# Shaping a nanobody against a DUF2059 domain

How can a few loops grip a helical surface that mixes oily side chains with polar and acidic ones? That is the problem posed by this site on a DUF2059 domain-containing protein from unclassified Massilia. Burying a nonpolar patch pays off only if the shapes fit and nearby polar groups still find partners.

Target sequence, possibly one domain of the protein: MLREIAIAAVARATSYGITDASAQHLFAGLMMTVSPSFDDHAMVKAYLTNPNVPQAERLSQMIAQLPDQTWEQIVRTKRYDALFELEPGQVGGLS

Starting nanobody (VHH): QVQLQESGGGLVEAGGSLRLSCLGSGLTLIYYKMGWFRQAPGKEREFVASISRDGSSTNYADSVKGRFTISRDNAKNTVYLQMSSLKPEDTAVYYCAGALRSVYVVWGQGTQVTVSS

This is the structural model for those sequences.
Amino acid sequence: MLREIAIAAVARATSYGITDASAQHLFAGLMMTVSPSFDDHAMVKAYLTNPNVPQAERLSQMIAQLPDQTWEQIVRTKRYDALFELEPGQVGGLS
Amino acid sequence: QVQLQESGGGLVEAGGSLRLSCLGSGLTLIYYKMGWFRQAPGKEREFVASISRDGSSTNYADSVKGRFTISRDNAKNTVYLQMSSLKPEDTAVYYCAGALRSVYVVWGQGTQVTVSS
Repeated sequence: MLREIAIAAVARATSYGITDASAQHLFAGLMMTVSPSFDDHAMVKAYLTNPNVPQAERLSQMIAQLPDQTWEQIVRTKRYDALFELEPGQVGGLS
Repeated sequence: QVQLQESGGGLVEAGGSLRLSCLGSGLTLIYYKMGWFRQAPGKEREFVASISRDGSSTNYADSVKGRFTISRDNAKNTVYLQMSSLKPEDTAVYYCAGALRSVYVVWGQGTQVTVSS
């Protein structure tokens, strides 16, 4: 589980251009503490892709600036994501 | 998954002291405001103390002011709760928690503190 989250965090952070090791560790921390899909939120994506902020600082800036309401929304989305992870229909769904 | 690990709980006589520790495992605690909460049997979880990311600001519940001290050692990725002058009313499971701004997003499993008279 922790190894899988770390691998996913590195891959996903890298897809945003975030290659700093400390930033990737923080990305993994947010996946574990907030939501495995926290970066699906549009405001989060805006911070992660901001070309005017060095890639190593984007997550720290986001943590400092995202309002409580947005954090609450992201945590609520985590609950829905967990429910969908158990969704059936993988087998026989295509013809 | 346990990302916060509390330790230091146990049985202590009234008037005694305990120090609780909270270690971040796989988490870098410097990015989080840290807090301690407690829950006695049959009661709701209640706030005990919090400490800012850099340790410069602390806050305490009125019931523990002057008796409990929260601290952090970011180099050791650890938060502490020093408890003194313990009362039977302090008996509870104590939880370490981390917050982003005012939203607590990560919780430990808790450590039991029992204060006997």

Nothing here is measured: the structures are predictions, and every statement about binding is inferred from them. Numbering runs sequentially along each chain, not by an antibody scheme. Each round makes swaps in the nanobody and is compared with the parent sequence, the best design so far.

## The loops facing the target's T33 and W71

Q: Round 1 combines R53L in CDR2 with V106Q in CDR3. What happens?

A: Predicted binding is much weaker, and the complex cannot be modelled reliably. In the parent, R53 only grazes the target's I63, while V106 rests against the target's T33. Losing that nonpolar contact may matter, but the two swaps are not separated.

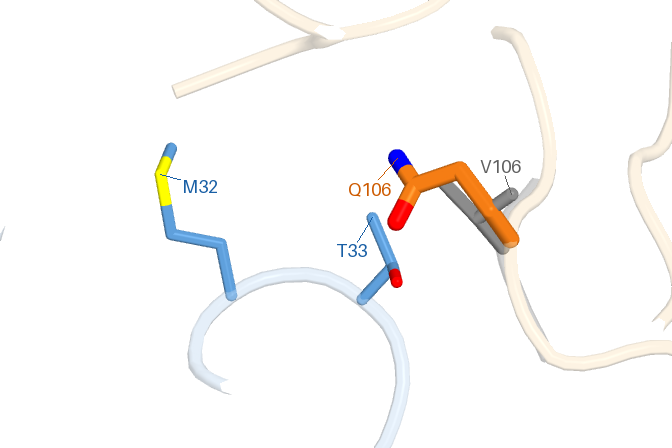
V106Q beside the target's M32 and T33, with the old side chain gray, the new one orange and target residues blue. Only one of the repeated predictions is pictured each time, with dashes for its possible hydrogen bonds; the text counts only contacts that most of the models share.

Q: How does L100Y in CDR3 fare in round 2?

A: It makes predicted binding far weaker. L100 nestles against the target's I63 and W71, whereas the tyrosine variant has no dependable placement. A rigid ring with a polar tip probably fits this oily spot poorly.

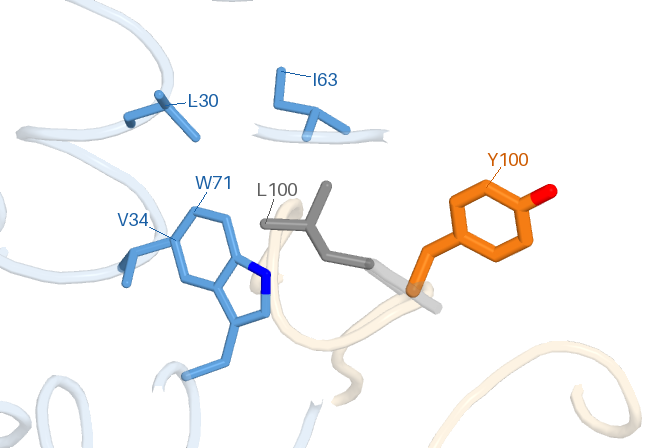
L100Y with the target's L30, V34, I63 and W71.

Q: Round 3 tries Y32E in CDR1. What follows?

A: Binding is predicted to be much weaker. Y32 hydrogen-bonds to the target's T33, and with glutamate the docking becomes uncertain. The shorter side chain may miss that partner while bringing charge into a largely nonpolar area.

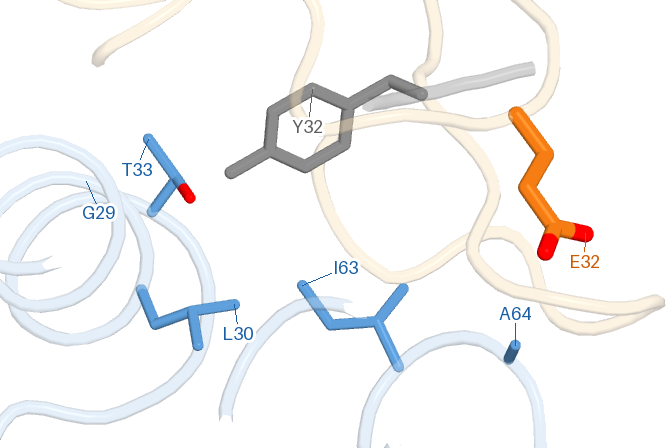
Y32E with the target's G29, L30, T33, I63 and A64.

Q: What comes of G26Y in CDR1 with V103W in CDR3, in round 4?

A: Predicted binding weakens sharply, leaving no trustworthy arrangement. G26 lies at the fringe, near the target's H25 and M32, while V103 sits against the target's D68, W71 and E72. Tryptophan could crowd that space, though either swap may be responsible.

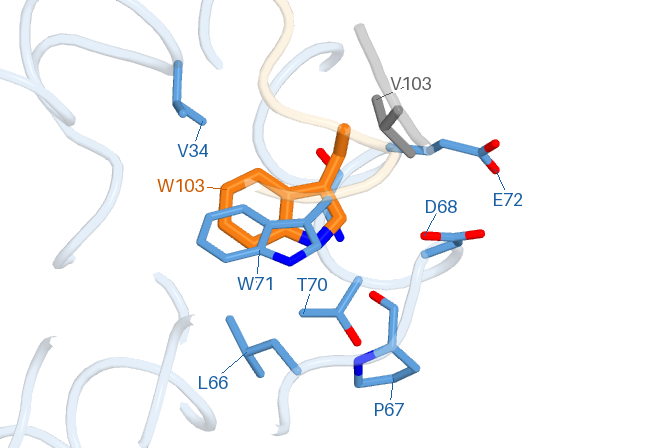
V103W, laid onto the earlier design's pose, with the target's V34, L66, P67, D68, T70, W71 and E72.

## CDR1 and CDR3 against the helices

Q: Round 5 makes L27F and Y31W, both in CDR1. How does the pair do?

A: Predicted binding is stronger, and this becomes the parent sequence. F27 keeps leucine's contact with the target's T33 but loses the one with G29. W31 still meets the target's L26 and now reaches S60, while the nanobody's Y32 settles against T33. Broader rings plausibly cover more surface, but the credit belongs to the pair.

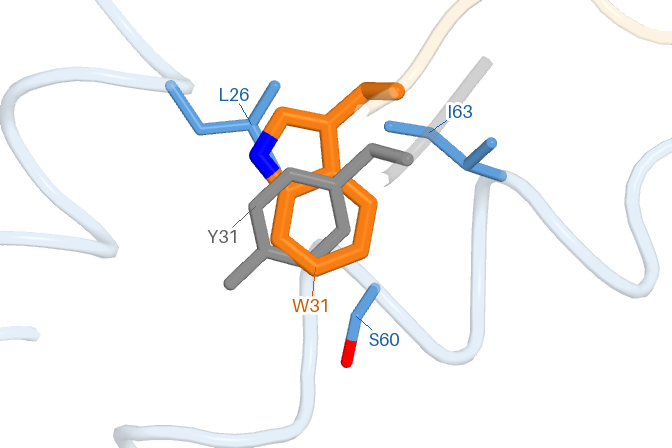
Y31W with the target's L26, S60 and I63.

Q: In round 6, what does V103Y do alone?

A: Far weaker binding is predicted. Valine's fit against the target's D68, W71 and E72 gives way to an unresolved complex. This single swap supports the inference that the position has little room.

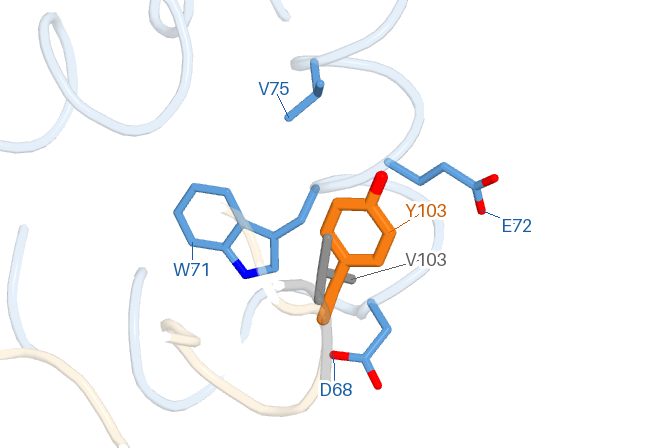
V103Y with the target's D68, W71, E72 and V75.

Q: Round 7 pairs F27Y with R53Y. What is the result?

A: The pair leaves predicted binding much weaker, with no clear docking. F27 lies against the target's T33, and R53 is marginal to the interface. An added hydroxyl at 27 could be hard to accommodate, but the ring at 53 is also a possible cause.

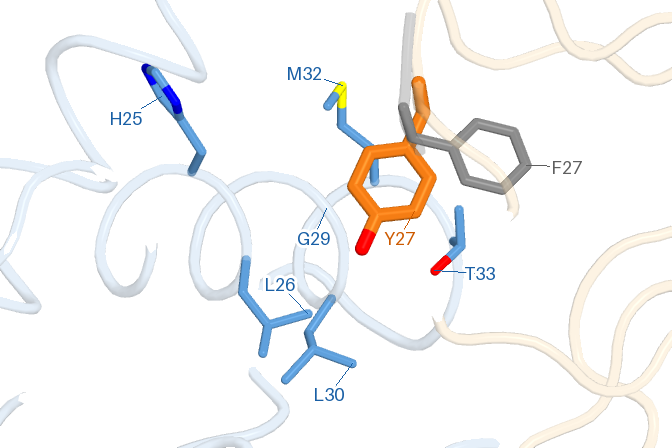
F27Y with the target's H25, L26, G29, L30, M32 and T33.

## CDR3 near the target's D68, and neighbouring loops

Q: Round 8 puts S102R into CDR3. How does binding respond?

A: It is predicted to be far weaker. S102 hydrogen-bonds to the target's D68 through both backbone and side chain, and the arginine variant cannot be placed with confidence. Short-range geometry seems to matter more here than opposite charge.

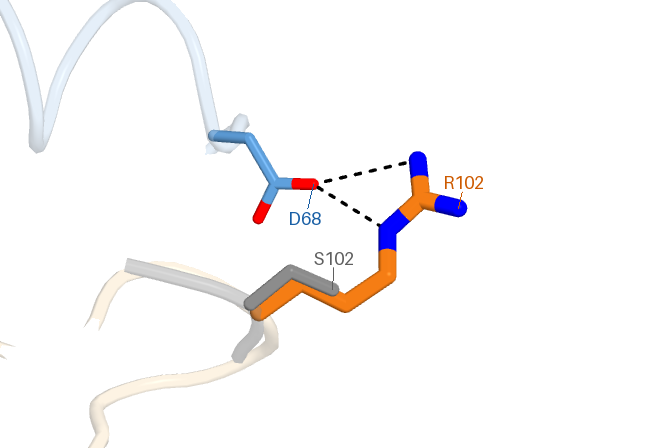
S102R with the target's D68.

Q: What about Y104N with V105A, in round 9?

A: Predicted binding becomes much weaker, and the modelled complex is unreliable. V105 covers the target's T33 and V34, which alanine may be too small to do. Y104 has no lasting hold on the target, but it could support the loop's shape.

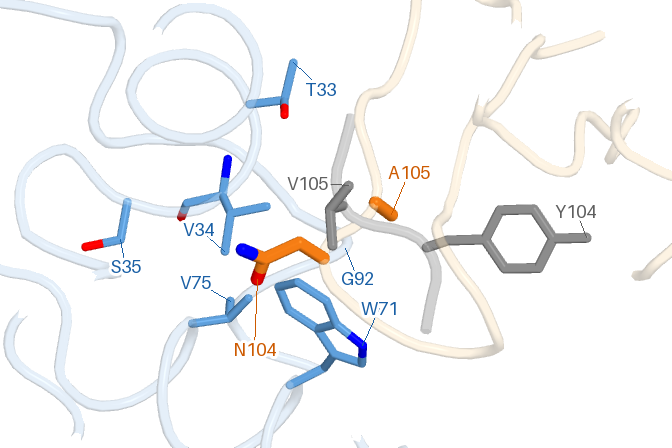
V105A and Y104N, laid onto the earlier design's pose, with the target's T33, V34, S35, W71, V75 and G92.

Q: Round 10 tests F27Q and W31S. Where does that lead?

A: To far weaker predicted binding, without a credible docked structure. The swaps remove the rings that meet the target's T33, L26 and S60. Smaller polar groups presumably cannot replace that surface, though each swap's share is unknown.

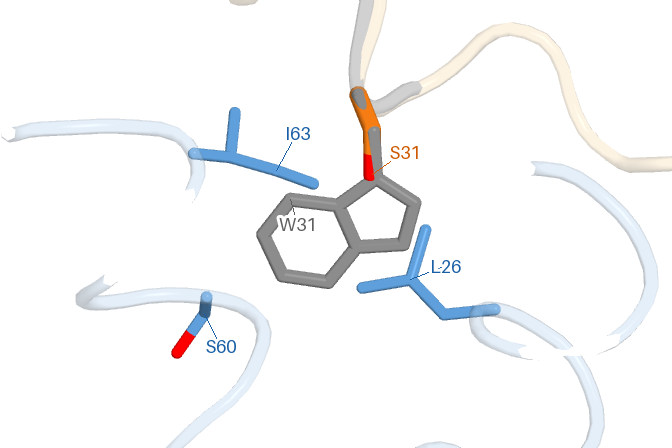
W31S, laid onto the earlier design's pose, with the target's L26, S60 and I63.

Q: In round 11, how do R101G and S102N perform together?

A: Binding is predicted to be stronger, and both swaps carry forward. R101 hydrogen-bonds to the backbone of the target's A64 and L66, touches P67 and forms a salt bridge with D68. G101 merely brushes D68 and W71, while N102 preserves serine's hydrogen bonding to D68. The contacts do not explain the gain, although glycine might let the loop relax.

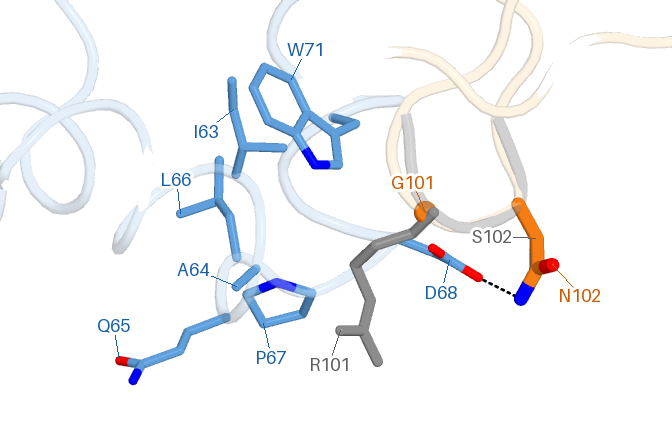
R101G and S102N with the target's I63, A64, Q65, L66, P67, D68 and W71.

Q: Round 12 makes R53M alone. What is its effect?

A: Predicted binding is essentially unchanged, so the parent keeps R53. Arginine skims the target's I63, and methionine makes no persistent contact. The position appears to contribute little, which hints that the partner swaps mattered more in rounds 1 and 7.

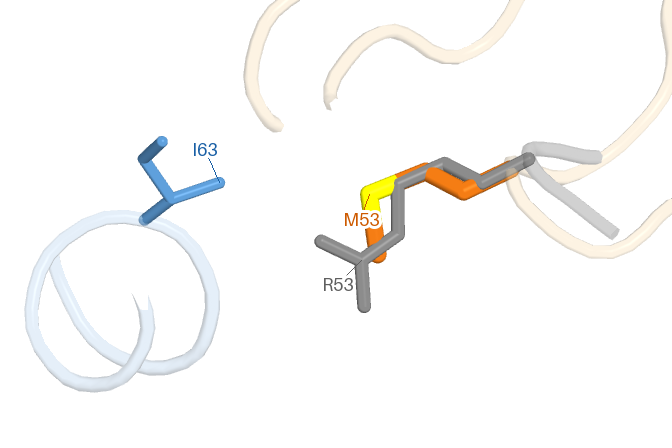
R53M with the target's I63.

Q: What does V103R bring in round 13?

A: Much weaker predicted binding, with no well-defined complex. Valine's neighbours on the target include the acidic D68 and E72, yet positive charge does not help. Like tyrosine and tryptophan, arginine is probably too large for the space beside W71.

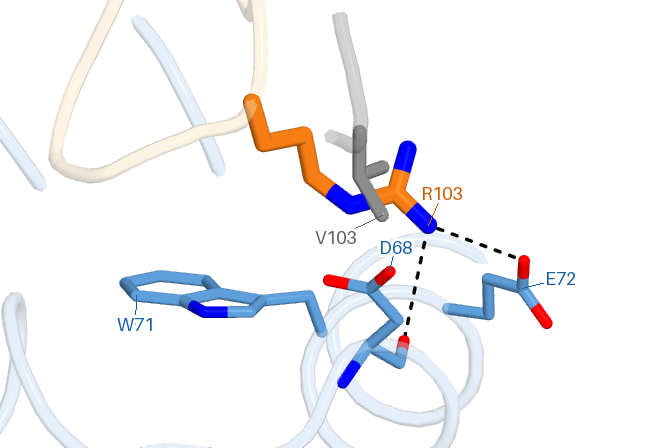
V103R with the target's D68, W71 and E72.

## The target's H25 to V34 stretch, and D68

Q: Round 14 combines F27T and V105T. How do the threonines fare?

A: Predicted binding is far weaker. T27 still touches the target's T33. T105 trades valine's nonpolar contact with T33 for a hydrogen bond to its backbone, and meets the target's V34 and V75. Meanwhile, the nanobody's L100 loses contact with the target's I63. The new bond apparently cannot make up for reduced nonpolar coverage.

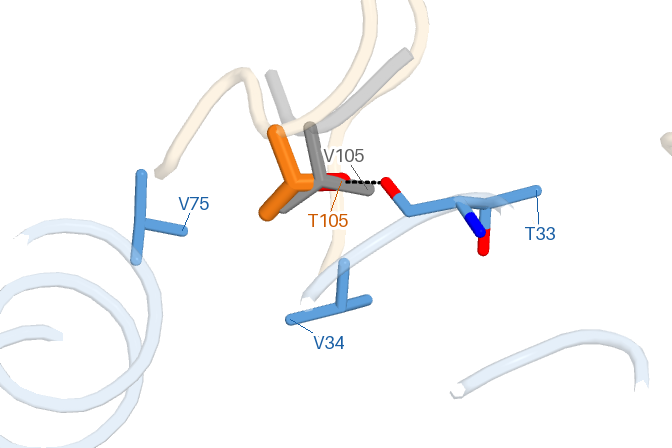
V105T with the target's T33, V34 and V75.

Q: What follows from T28D in CDR1, in round 15?

A: Predicted binding is stronger, and D28 joins the parent sequence. T28 hydrogen-bonds to the target's H25 in the starting design, but in this parent it only grazes it, as does aspartate. Attraction to a partly protonated histidine is conceivable, but the contacts show no clear cause.

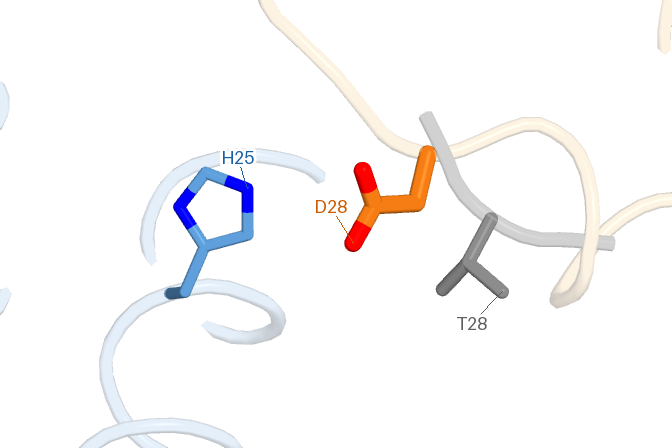
T28D with the target's H25.

Q: Round 16 tries N102R, now next to G101. What happens?

A: Weaker binding is predicted. R102 keeps the backbone hydrogen bond to the target's D68 and replaces asparagine's side-chain bond with a salt bridge. The nanobody also moves on the target, and the backbone of R102 bonds to that of the target's E85. As in round 8, the long side chain seems to disturb the fit.

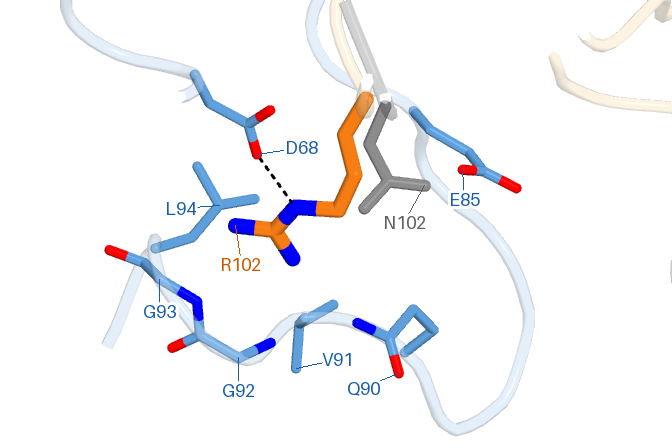
N102R, with the old binder laid onto the new pose, and the target's D68, E85, Q90, V91, G92, G93 and L94.

Q: In round 17, what does G26F do in CDR1?

A: It makes predicted binding stronger and is kept. Glycine hardly reaches the target's M32, whereas phenylalanine lies against both M32 and L2. Covering this oily patch likely outweighs a small loss of contact between the nanobody's N102 and the target's D68. It also suggests that V103W was the main problem in round 4.

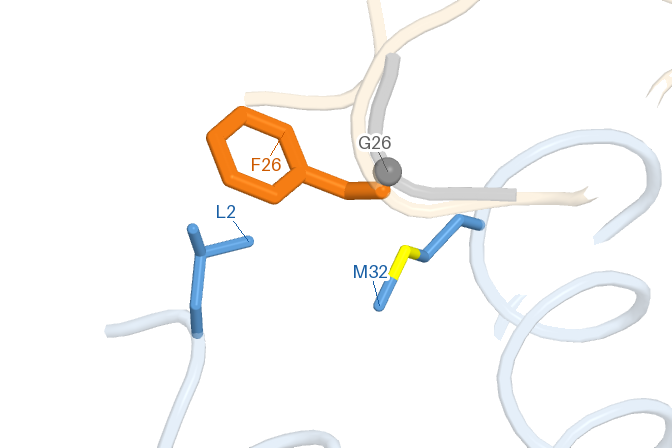
G26F with the target's L2 and M32.

## What this target wants

The best design carries G26F, L27F, T28D, Y31W, R101G and S102N. Its modelled interface is confident, and its predicted binding is much stronger than at the start.

Final sequence: QVQLQESGGGLVEAGGSLRLSCLGSFFDLIWYKMGWFRQAPGKEREFVASISRDGSSTNYADSVKGRFTISRDNAKNTVYLQMSSLKPEDTAVYYCAGALGNVYVVWGQGTQVTVSS

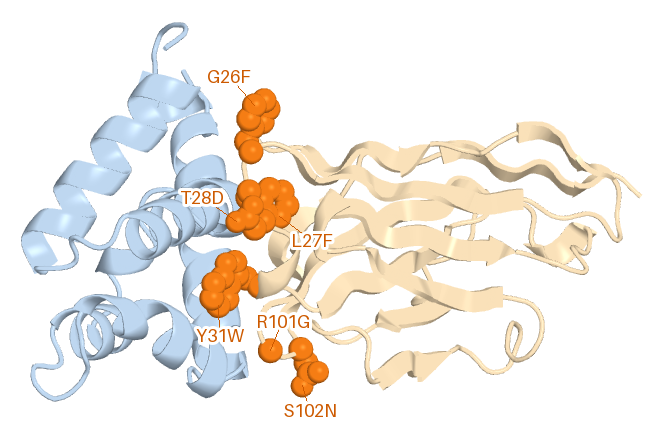
The whole final complex, with the target pale blue, the nanobody pale orange and side chains that differ from the start as orange spheres.

In CDR1, the predictions favor aromatic coverage: F26 on the target's L2 and M32, F27 on T33, and W31 on L26, S60 and I63. The nanobody's Y32 supplies both contact and a hydrogen bond to the target's T33. Aspartate is favored at position 28, for unclear reasons.

In CDR3, they favor modestly sized aliphatic side chains: L100 on the target's I63 and W71, V103 among D68, W71 and E72, V105 on V34, and V106 on T33. Position 102 suits a short polar residue that hydrogen-bonds to the target's D68, with G101 and N102 favored as a pair.

The predictions argue against bulk at 100 and 103, glutamate at 32, and arginine at 102 or 103 despite the nearby acids. Smaller or more polar residues at 27, 31, 105 and 106 also look risky, though that evidence comes only from paired swaps.